# Reading an antibody interface on topoisomerase IV, mutation by mutation

The target is DNA topoisomerase IV from Flavobacteriaceae, possibly just one domain of it. The site is a patch of strands and neighbouring loops, with a helix at its edge, and the binder is an antibody Fv.

Target sequence: MSFKEGHFKTYLGERKDSSNLYRTKDLQIEYYRNQTDTFHIHWISNFEYELLKVNPKSKLDSIPFKVRITAIKNNYYKFRGAYQGSDFIQTGTTHIIQE

Starting heavy and light chains: VH: EVQLQQSGAELVKPGASVKLSCTASGFTSDINAYHWVKQRPEQGLEWIGRIDLNYGDIRYDPKFQGKATITADTSSNSAYLQVSSLTSEDTAVYYCARKDDIFIPLQYWGQGTSVTVSS VL: DIQMTQTTSSLSASLGDRVTISCRASQDIDESLNWYQQKPDGTVKLLIYYADNLQSGVPSRFSGSGSGTDYSLTISNLEQEDVATYFCQQDYSRLWTFGGGTKLEIK

Backbone model:
């Protein structure tokens, strides 16, 4: 099972609603509350990747968001993520969406 | 060789303020944040707050708003905790602590600074 | 804010025993639960992070478990050096909180 390409939903932190995301080899396109954001995705390993916004519009947009996968289940993974250099960790889950 | 060195013990009068220091050395990650923790005699650990120098963000537990002030000086690799309007409730050991890996919590702790507010 | 409760404030055990220290969060913290050891001299160190990950240099007789709101630290084959106070701490929210601590003594 691959989490590197396809259609997914992500739940971040305490939020009850999800982001929809589409992954290709080099990009992740996210849809959240009528916002569309495109990120470069770079896999450091099978369990770590970084996201960097393609067209940054703020200082924070120019900082990579680093993700570590902490558990893999049948159709989802759990993760911890943080902006580079931040001491605050965000947790969440990313689920495969079958068409 | 990663170290957090804290300033020495303080004996202070009620109503005064005290400023404690914490100096970092040997850290290799790009995380630059200091956490402060209070421990009263025979009591548990209480998180006071933290300062994040990369993002210019300071956060306090509400119990310490107005009582504690966290500052830092990047040129000296140091953070400071000022405790104002001292009472006997402020008699405690104060620890600083830092992460050195983005995904591991407080890996390194200072030795603690004892503050005694004279009765 | 998220309250962390360690209902057992002190615990006596014998050398070689297996002891379990409990910690309960006031809400689901998604395994964002860490354990710290404070020796009698005041020295604090990280033992377990993210519920069940053993920190480098910590003996394997320490282990963590739990999910949701309920977490525990287990010490197997208790040794004299394990005399300490053990604190759970959550970093799920930006407002970090500690449990009240559990003091472990050897009888």
């Amino acid at each position: 099972m691959s989490f590197k390409e396809g259609h997914f939903k992500t739940y971040l932190g305490e939020r009850k609603d999800s982001s929809n995301l589409y992954r290709t080899k080099d990009l992740q396109i996210e849809y959240y509350r009528n916002q569309t954001d495109t990120f470069h995705i770079h896999w450091i390993s099978n369990f770590e990747y970084e996201l960097l916004k393609v067209n940054p519009k703020s200082k924070l947009d120019s900082i990579p968001f680093k993700v570590r996968i902490t558990a893999i289940k049948n159709n989802y993974y759990k993760f911890r993520g943080a902006y580079q250099g931040s001491d605050f960790i965000q947790t969440g889950t990313t689920h495969i969406i079958q068409e | 060789e990663v170290q957090l060195q804290q300033s020495g013990a303080e004996l202070v009068k009620p109503g005064a303020s005290v400023k404690l220091s914490c100096t970092a050395s040997g850290f290799t990650s790009d995380i630059n944040a200091y956490h402060w923790v209070k421990q009263r005699p025979e009591q548990g650990l209480e998180w006071i707050g933290r300062i994040d120098l990369n993002y210019g963000d300071i956060r306090y537990d509400p119990k310490f708003q107005g009582k504690a002030t966290i500052t830092a000086d990047t040129s000296s690799n140091s953070a400071y905790l000022q405790v104002s309007s001292l009472t006997s409730e402020d008699t405690a050991v104060y620890y600083c602590a830092r992460k050195d890996d983005i995904f591991i919590p407080l890996q390194y702790w200072g030795q603690g600074t004892s503050v005694t507010v004279s009765s | 804010d998220i309250q962390m409760t360690q209902t057992t404030s002190s615990l006596s055990a014998s050398l070689g025993d297996r002891v379990t220290i409990s910690c309960r969060a006031s809400q689901d913290i998604d395994e964002s639960l860490n354990w710290y050891q404070q020796k009698p001299d005041g020295t604090v160190k990280l033992l377990i992070y993210y519920a069940d990950n053993l920190q480098s240099g910590v003996p394997s007789r320490f282990s963590g478990s739990g999910s949701g709101t309920d977490y525990s630290l287990t010490i197997s084959n208790l040794e004299q050096e394990d005399v300490a106070t053990y604190f759970c701490q959550q970093d799920y929210s930006r407002l970090w909180t500690f449990g009240g601590g559990t003091k472990l003594e050897i009888k």

Nothing here is measured: every structure and every effect on binding is a prediction. Numbering runs sequentially along each chain, not by an antibody scheme. Binder residues are marked heavy or light, and each variant is compared with its parent, the best design so far.

## Heavy Ile31 to Leu

Q: Heavy Ile31, in CDR-H1, rests on target Gly85. What is the predicted effect of Leu on binding?

A: Neutral. Leu keeps that contact, probably because it is similar in size and equally nonpolar. The parent stays.

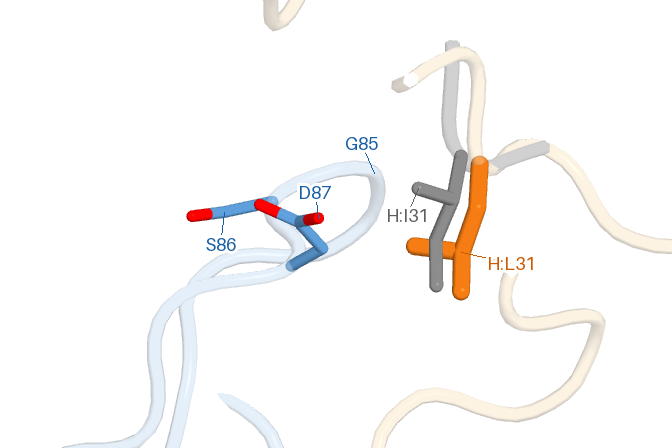
Heavy Ile31 to Leu beside target Gly85, Ser86 and Asp87, with the old side chain gray, the new one orange and target residues blue. The close-ups each come from a single predicted structure, whose polar contacts are dashed; the discussion ignores those that don't recur across predictions.

## Heavy Tyr55 to Gln and heavy Ile102 to Phe

Q: Heavy Tyr55, in CDR-H2, lies against target Leu60, Ile63 and Ser86 and hydrogen-bonds to the Gln84 backbone. Heavy Ile102, in CDR-H3, meets target Ala82. True or false: with Gln and Phe here, predicted binding is weaker.

A: True, by a wide margin, and both are dropped. The variant cannot be placed reliably on the target. Lost ring packing or crowding by Phe could be responsible.

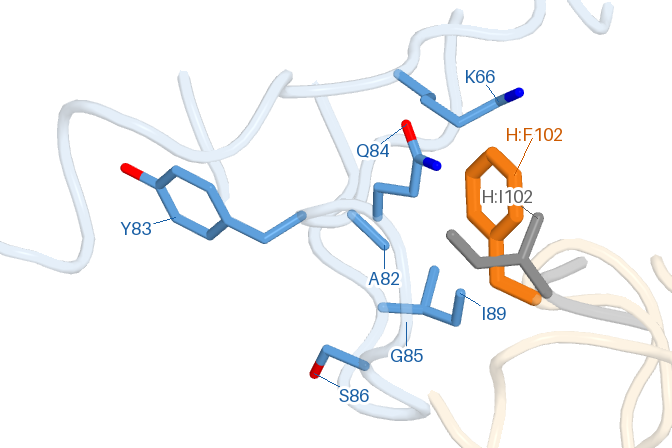
Heavy Ile102 to Phe near target Lys66, Ala82 and Ile89.

## Heavy Arg50 to Ile and heavy Tyr55 to Glu

Q: Heavy Arg50, in CDR-H2, forms a salt bridge with target Asp87, while heavy Tyr55 covers target Leu60 and Ile63. With Ile and Glu in their places, is binding expected to be more or less avid?

A: Less avid, it seems, so the parent stands. The binding pose is uncertain. Ile cannot pair with an acid, and Glu brings charge to a nonpolar patch, so either may hurt.

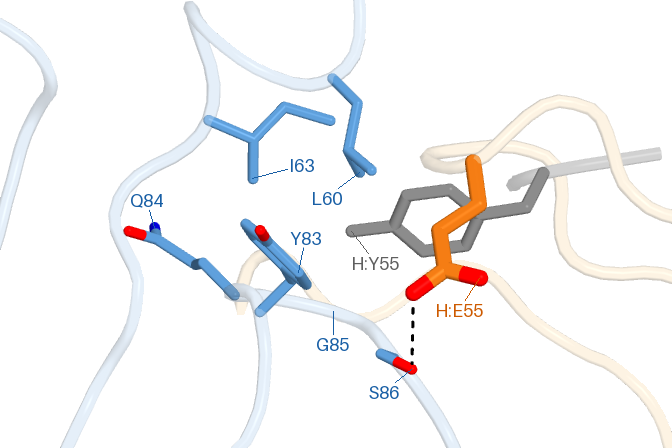
Heavy Tyr55 to Glu near target Leu60, Ile63 and Gln84.

## Heavy Ile31 to Val

Q: Val trims a carbon from heavy Ile31, which sits on target Gly85. What is the predicted effect?

A: Positive, and this variant becomes the parent. Val still meets target Gly85, while heavy Phe103 loses a backbone hydrogen bond to target Arg80. These contacts do not explain the gain, though a compact side chain may fit the target loop more easily.

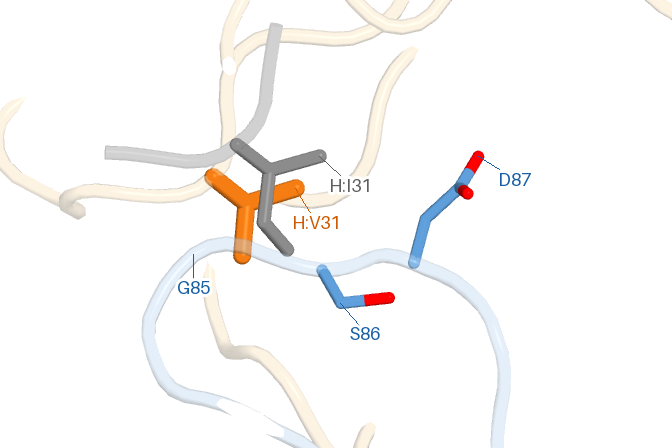
Heavy Ile31 to Val beside target Gly85, Ser86 and Asp87.

## Heavy Tyr55 to Ile

Q: In this parent, heavy Tyr55 contacts target Ile63 and Ser86 and bonds to the Gln84 backbone. True or false: the Ile variant is predicted to bind less tightly.

A: True, and it is set aside. Ile only grazes target Ser86. Being nonpolar is apparently not enough without the ring's reach and its hydroxyl.

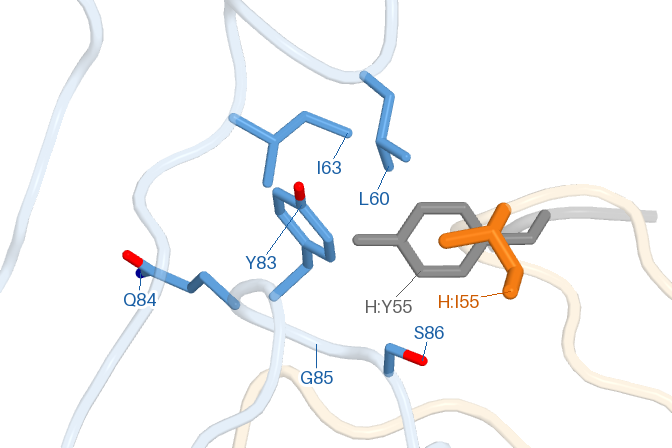
Heavy Tyr55 to Ile near target Ile63, Gln84 and Ser86.

## Heavy Tyr34 to Phe and heavy Lys99 to Pro

Q: Heavy Tyr34, in CDR-H1, has no lasting target contact. Heavy Lys99, in CDR-H3, leans on target Asp87 and hydrogen-bonds to its backbone. Do Phe and Pro make modelled binding more or less avid?

A: Much less avid, and neither is kept. Neither new residue engages the target consistently. Pro removes a positive charge beside an acid and may distort the loop, although Phe could contribute too.

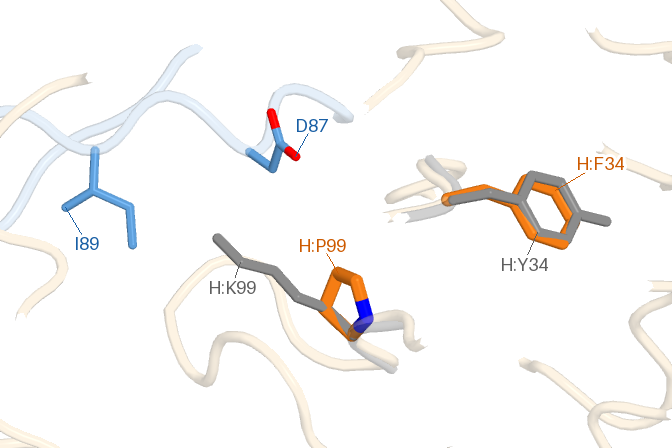
Heavy Lys99 to Pro and heavy Tyr34 to Phe, with target Asp87 and Ile89.

## Heavy Tyr55 to Phe and heavy Lys99 to Asn

Q: Heavy Tyr55 bonds to the backbone of target Gln84, and heavy Lys99 to that of target Asp87. What is the computed effect of Phe and Asn together?

A: Strongly negative, so the parent remains. Phe packs against target Leu60, Ile63 and Ser86 but has no hydroxyl to bond with. Asn scarcely reaches target Asp87, and heavy Val31 leaves target Gly85. The lost polar contacts probably matter, but their shares cannot be separated.

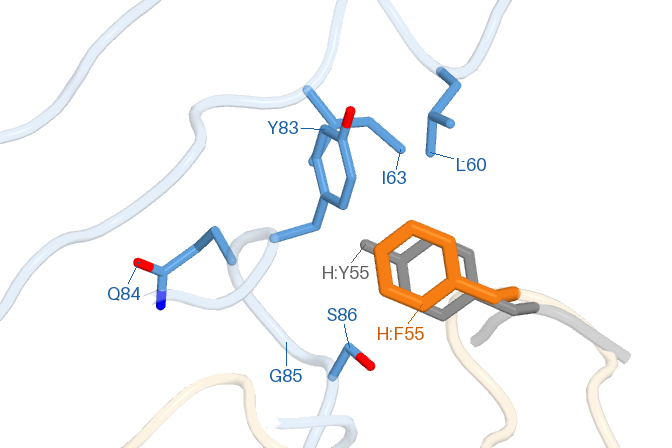
Heavy Tyr55 to Phe near target Leu60, Ile63, Gln84 and Ser86.

## Heavy Ile104 to Phe

Q: Heavy Ile104, in CDR-H3, just brushes target Arg68. True or false: Phe weakens predicted binding.

A: True, and Ile stays. The ring makes the same faint contact, so the interface offers no clear reason. Its bulk may disturb the loop.

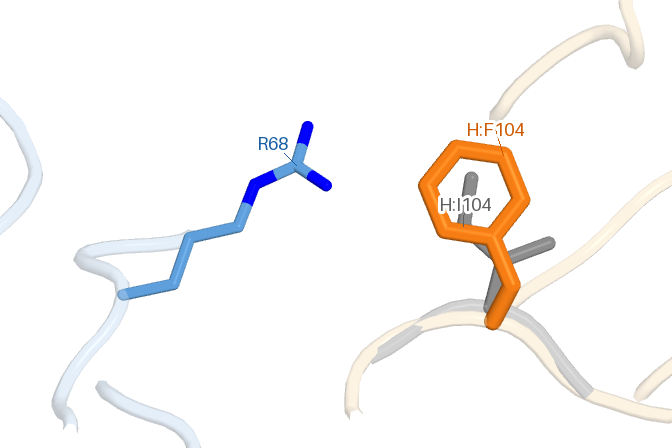
Heavy Ile104 to Phe beside target Arg68.

## Light Ser93 to Pro

Q: Light Ser93, in CDR-L3, grazes target Phe88. After mutation to Pro, is binding predicted to be more or less avid?

A: Apparently neither, and the parent is retained. Pro makes no regular target contact, suggesting that the serine's touch is worth little.

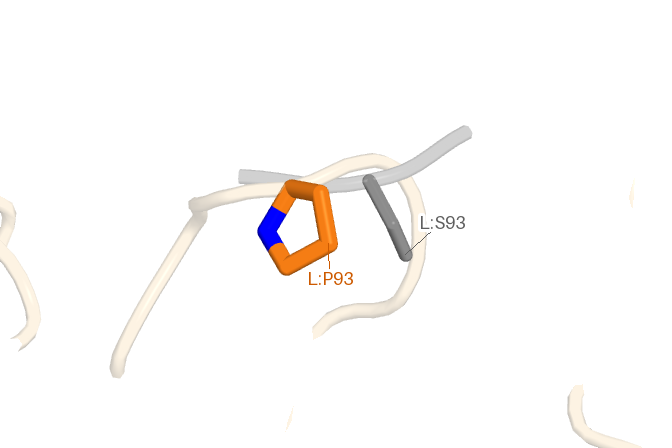
Light Ser93 to Pro, with no target residue close enough to draw.

## Heavy Phe103 to Trp and light Trp96 to Leu

Q: Heavy Phe103, in CDR-H3, lies across target Lys66, Val67, Arg68, Arg80, Gly81 and Ile89. Light Trp96, in CDR-L3, brushes target Asp87. What is the predicted effect of Trp and Leu, respectively?

A: Positive, and both pass into the new parent. Heavy Trp103 meets the same residues, light Leu96 falls out of contact, and heavy Asp101 loses a salt bridge to target Arg68. A broader ring may better cover the long Lys and Arg side chains, but this pair alone cannot assign credit.

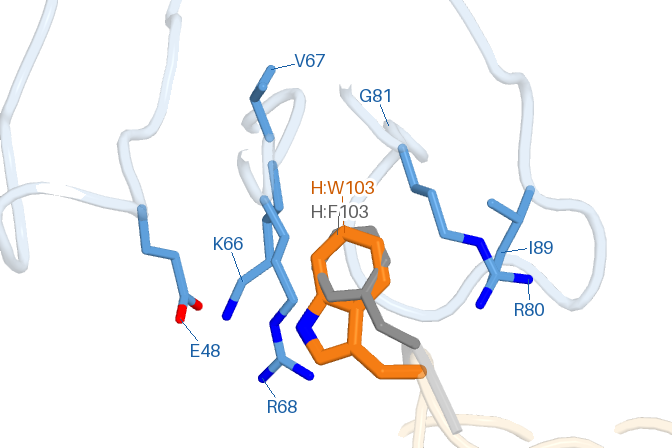
Heavy Phe103 to Trp among target Lys66, Val67, Arg68, Arg80, Gly81 and Ile89.

## Heavy Val31 to Phe and heavy Asn54 to Ser

Q: Heavy Val31 now touches target Gly85 and Asp87, and heavy Asn54, in CDR-H2, hydrogen-bonds to the Gly85 backbone. True or false: Phe and Ser together loosen modelled binding.

A: True, and both are discarded. Phe keeps only the target Gly85 contact, and the shorter Ser loses the hydrogen bond. Heavy Lys99 also loses its bond to the target Asp87 backbone. Either mutation could unsettle the grip on this loop.

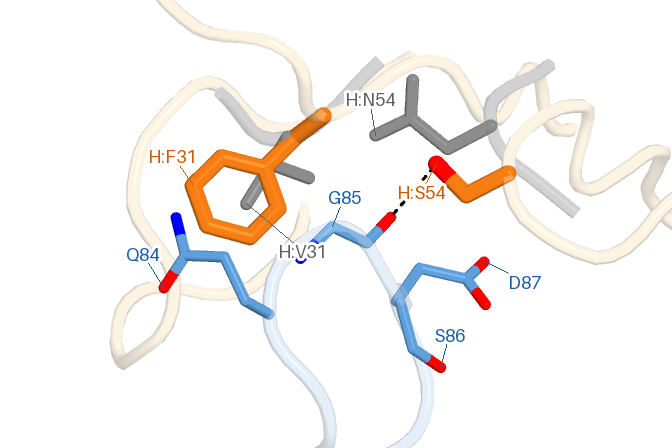
Heavy Val31 to Phe and heavy Asn54 to Ser along target Gln84 to Asp87.

## Light Leu96 to Trp

Q: Light Leu96 makes no stable contact with the target. With Trp restored, is binding expected to be more or less avid?

A: Neither, it appears, so Leu stays in the parent. Trp only skims target Asp87. Since this position makes so little difference, the earlier gain most likely comes from heavy Trp103.

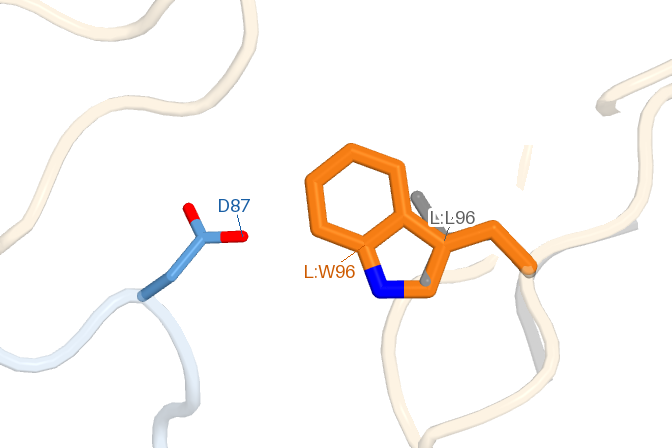
Light Leu96 to Trp near target Asp87.

## Heavy Asp30 to Val and heavy Trp103 to Gln

Q: Heavy Asp30, in CDR-H1, hydrogen-bonds to target Gln84, and heavy Trp103 spans the strands around target Arg68 and Arg80. What is the predicted effect of Val and Gln?

A: Strongly negative, and the pair is rejected. No dependable pose emerges. Val cannot make the side-chain hydrogen bond and Gln lacks a broad flat face, so both are plausible causes.

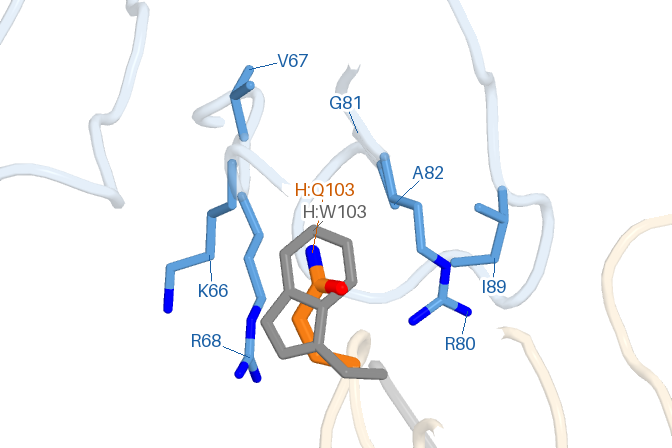
Heavy Trp103 to Gln among target Lys66, Arg68, Arg80 and Gly81.

## Heavy Ile102 to Val and light Tyr50 to Ala

Q: Heavy Ile102 rests on target Ala82. Light Tyr50, in CDR-L2, contacts target Thr70 and Arg80 and hydrogen-bonds to Thr70. True or false: shrinking them to Val and Ala weakens predicted binding.

A: False; it is roughly equal, and the parent stays. Val lightly touches target Ala82, Ser86 and Ile89, and Ala hardly reaches target Arg80. The original contacts may be dispensable, unless the two mutations offset each other.

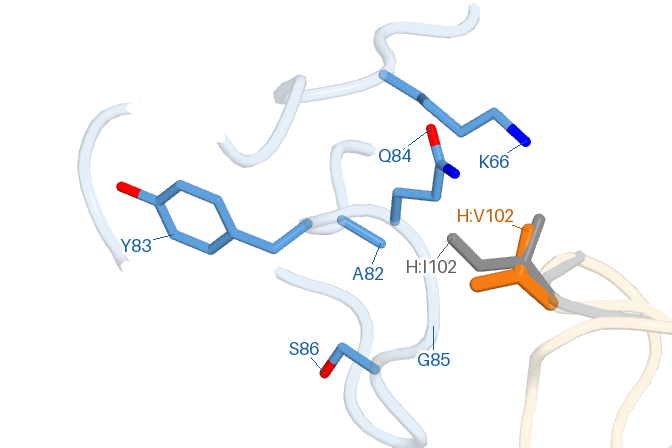
Heavy Ile102 to Val near target Lys66, Ala82 and Ser86.

## Heavy Val31 to Phe

Q: Heavy Val31 sits against target Gly85 and Asp87. With Phe as the only mutation, is modelled binding more or less avid?

A: Less avid, it seems, so Val stays. Phe meets target Gly85 and Ser86, while heavy Asp52 and Lys99 lose hydrogen bonds to the target Asp87 backbone. The ring probably displaces the loop, and it can account for a loss without help from heavy Ser54.

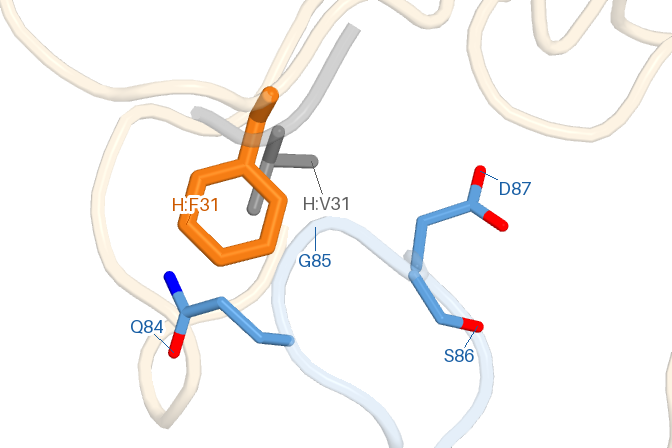
Heavy Val31 to Phe along target Gln84 to Asp87.

## Heavy Asp52 to Asn and light Leu96 to Trp

Q: Heavy Asp52, in CDR-H2, hydrogen-bonds to the backbone of target Asp87, while light Leu96 stays clear of the target. What is the computed effect of Asn and Trp?

A: Positive, and the variant becomes the parent. Heavy Asn52 hydrogen-bonds to target Asp87 and the Gly85 backbone, and light Trp96 settles against target Phe88. Trp alone is neutral, so Asn is the likelier cause, perhaps with Trp's help. Its amide replaces a negative charge beside an acid with a hydrogen-bond donor.

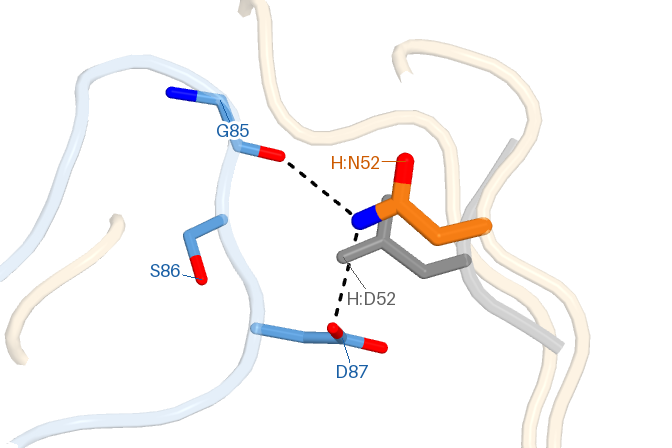
Heavy Asp52 to Asn beside target Gly85, Ser86 and Asp87.

## Heavy Trp103 to Leu

Q: Heavy Trp103 covers target Lys66 to Arg68 and Arg80 to Ala82, and its backbone bonds to Arg80. True or false: the Leu variant is predicted to bind less tightly.

A: True, far less tightly, and Trp is kept. The variant finds no convincing pose. This surface seems to need a wide aromatic face, which Leu cannot supply.

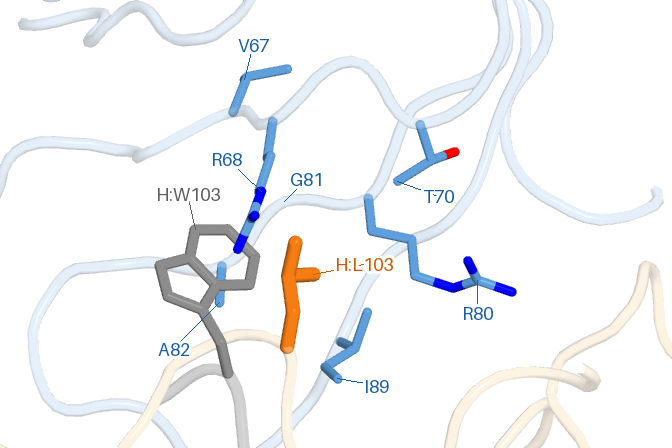
Heavy Trp103 to Leu near target Val67, Arg68, Arg80 and Gly81.

## Heavy Asn52 to Ala

Q: Heavy Asn52 hydrogen-bonds to target Asp87 and the Gly85 backbone. After mutation to Ala, is binding expected to be more or less avid?

A: Less avid, it seems, and Asn remains. Ala loses both bonds and only brushes target Asp87. Removing the negative charge is probably just part of what Asn offers.

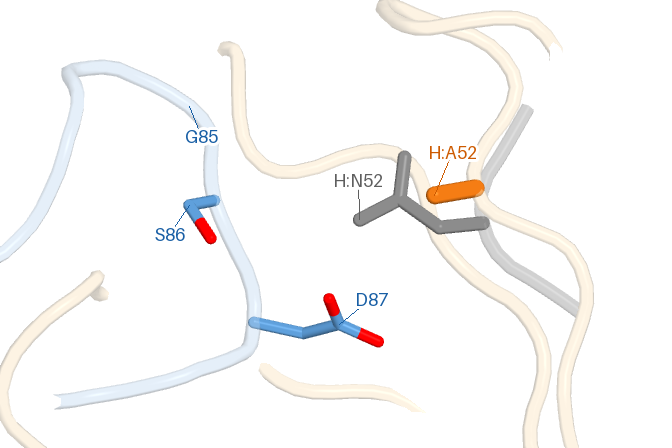
Heavy Asn52 to Ala beside target Gly85, Ser86 and Asp87.

## The resulting design

The best design carries heavy Ile31 to Val, Asp52 to Asn and Phe103 to Trp, with the light chain back at its starting sequence. It is predicted to bind far better than the starting antibody, through a confidently modelled interface.

Final heavy and light chains: VH: EVQLQQSGAELVKPGASVKLSCTASGFTSDVNAYHWVKQRPEQGLEWIGRINLNYGDIRYDPKFQGKATITADTSSNSAYLQVSSLTSEDTAVYYCARKDDIWIPLQYWGQGTSVTVSS VL: DIQMTQTTSSLSASLGDRVTISCRASQDIDESLNWYQQKPDGTVKLLIYYADNLQSGVPSRFSGSGSGTDYSLTISNLEQEDVATYFCQQDYSRLWTFGGGTKLEIK

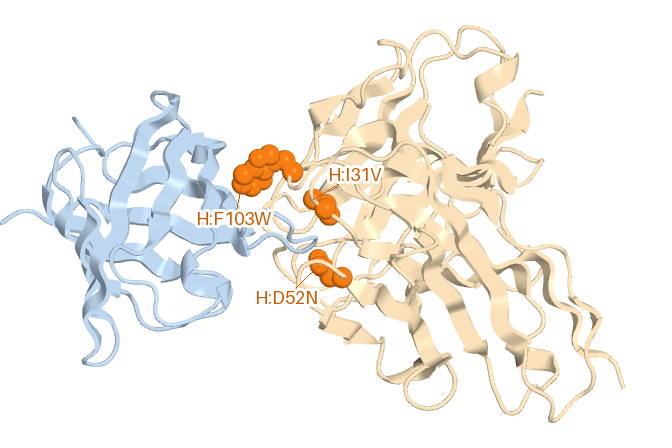
The whole final complex, with the target pale blue, the binder pale orange and side chains that differ from the start as orange spheres.

## What this target wants

On the strands around target Lys66, Arg68 and Arg80, the predictions favor a large aromatic at heavy 103, with Trp apparently ahead of Phe and Leu far behind.

Along the target loop from Gln84 to Phe88, they favor a small Val at heavy 31, a neutral hydrogen-bonding Asn at heavy 52, and Tyr at heavy 55 to combine packing with a bond to the target backbone. Heavy Arg50 and Lys99 supply positive charge near target Asp87 and look worth keeping, as do heavy Asp30 and Asn54, though each is changed only alongside another mutation. Light 50, 93 and 96 appear more forgiving.

The predictions argue against Phe at heavy 31 or 104, an acid or a bare methyl at heavy 52, and giving up the ring at heavy 55 or 103.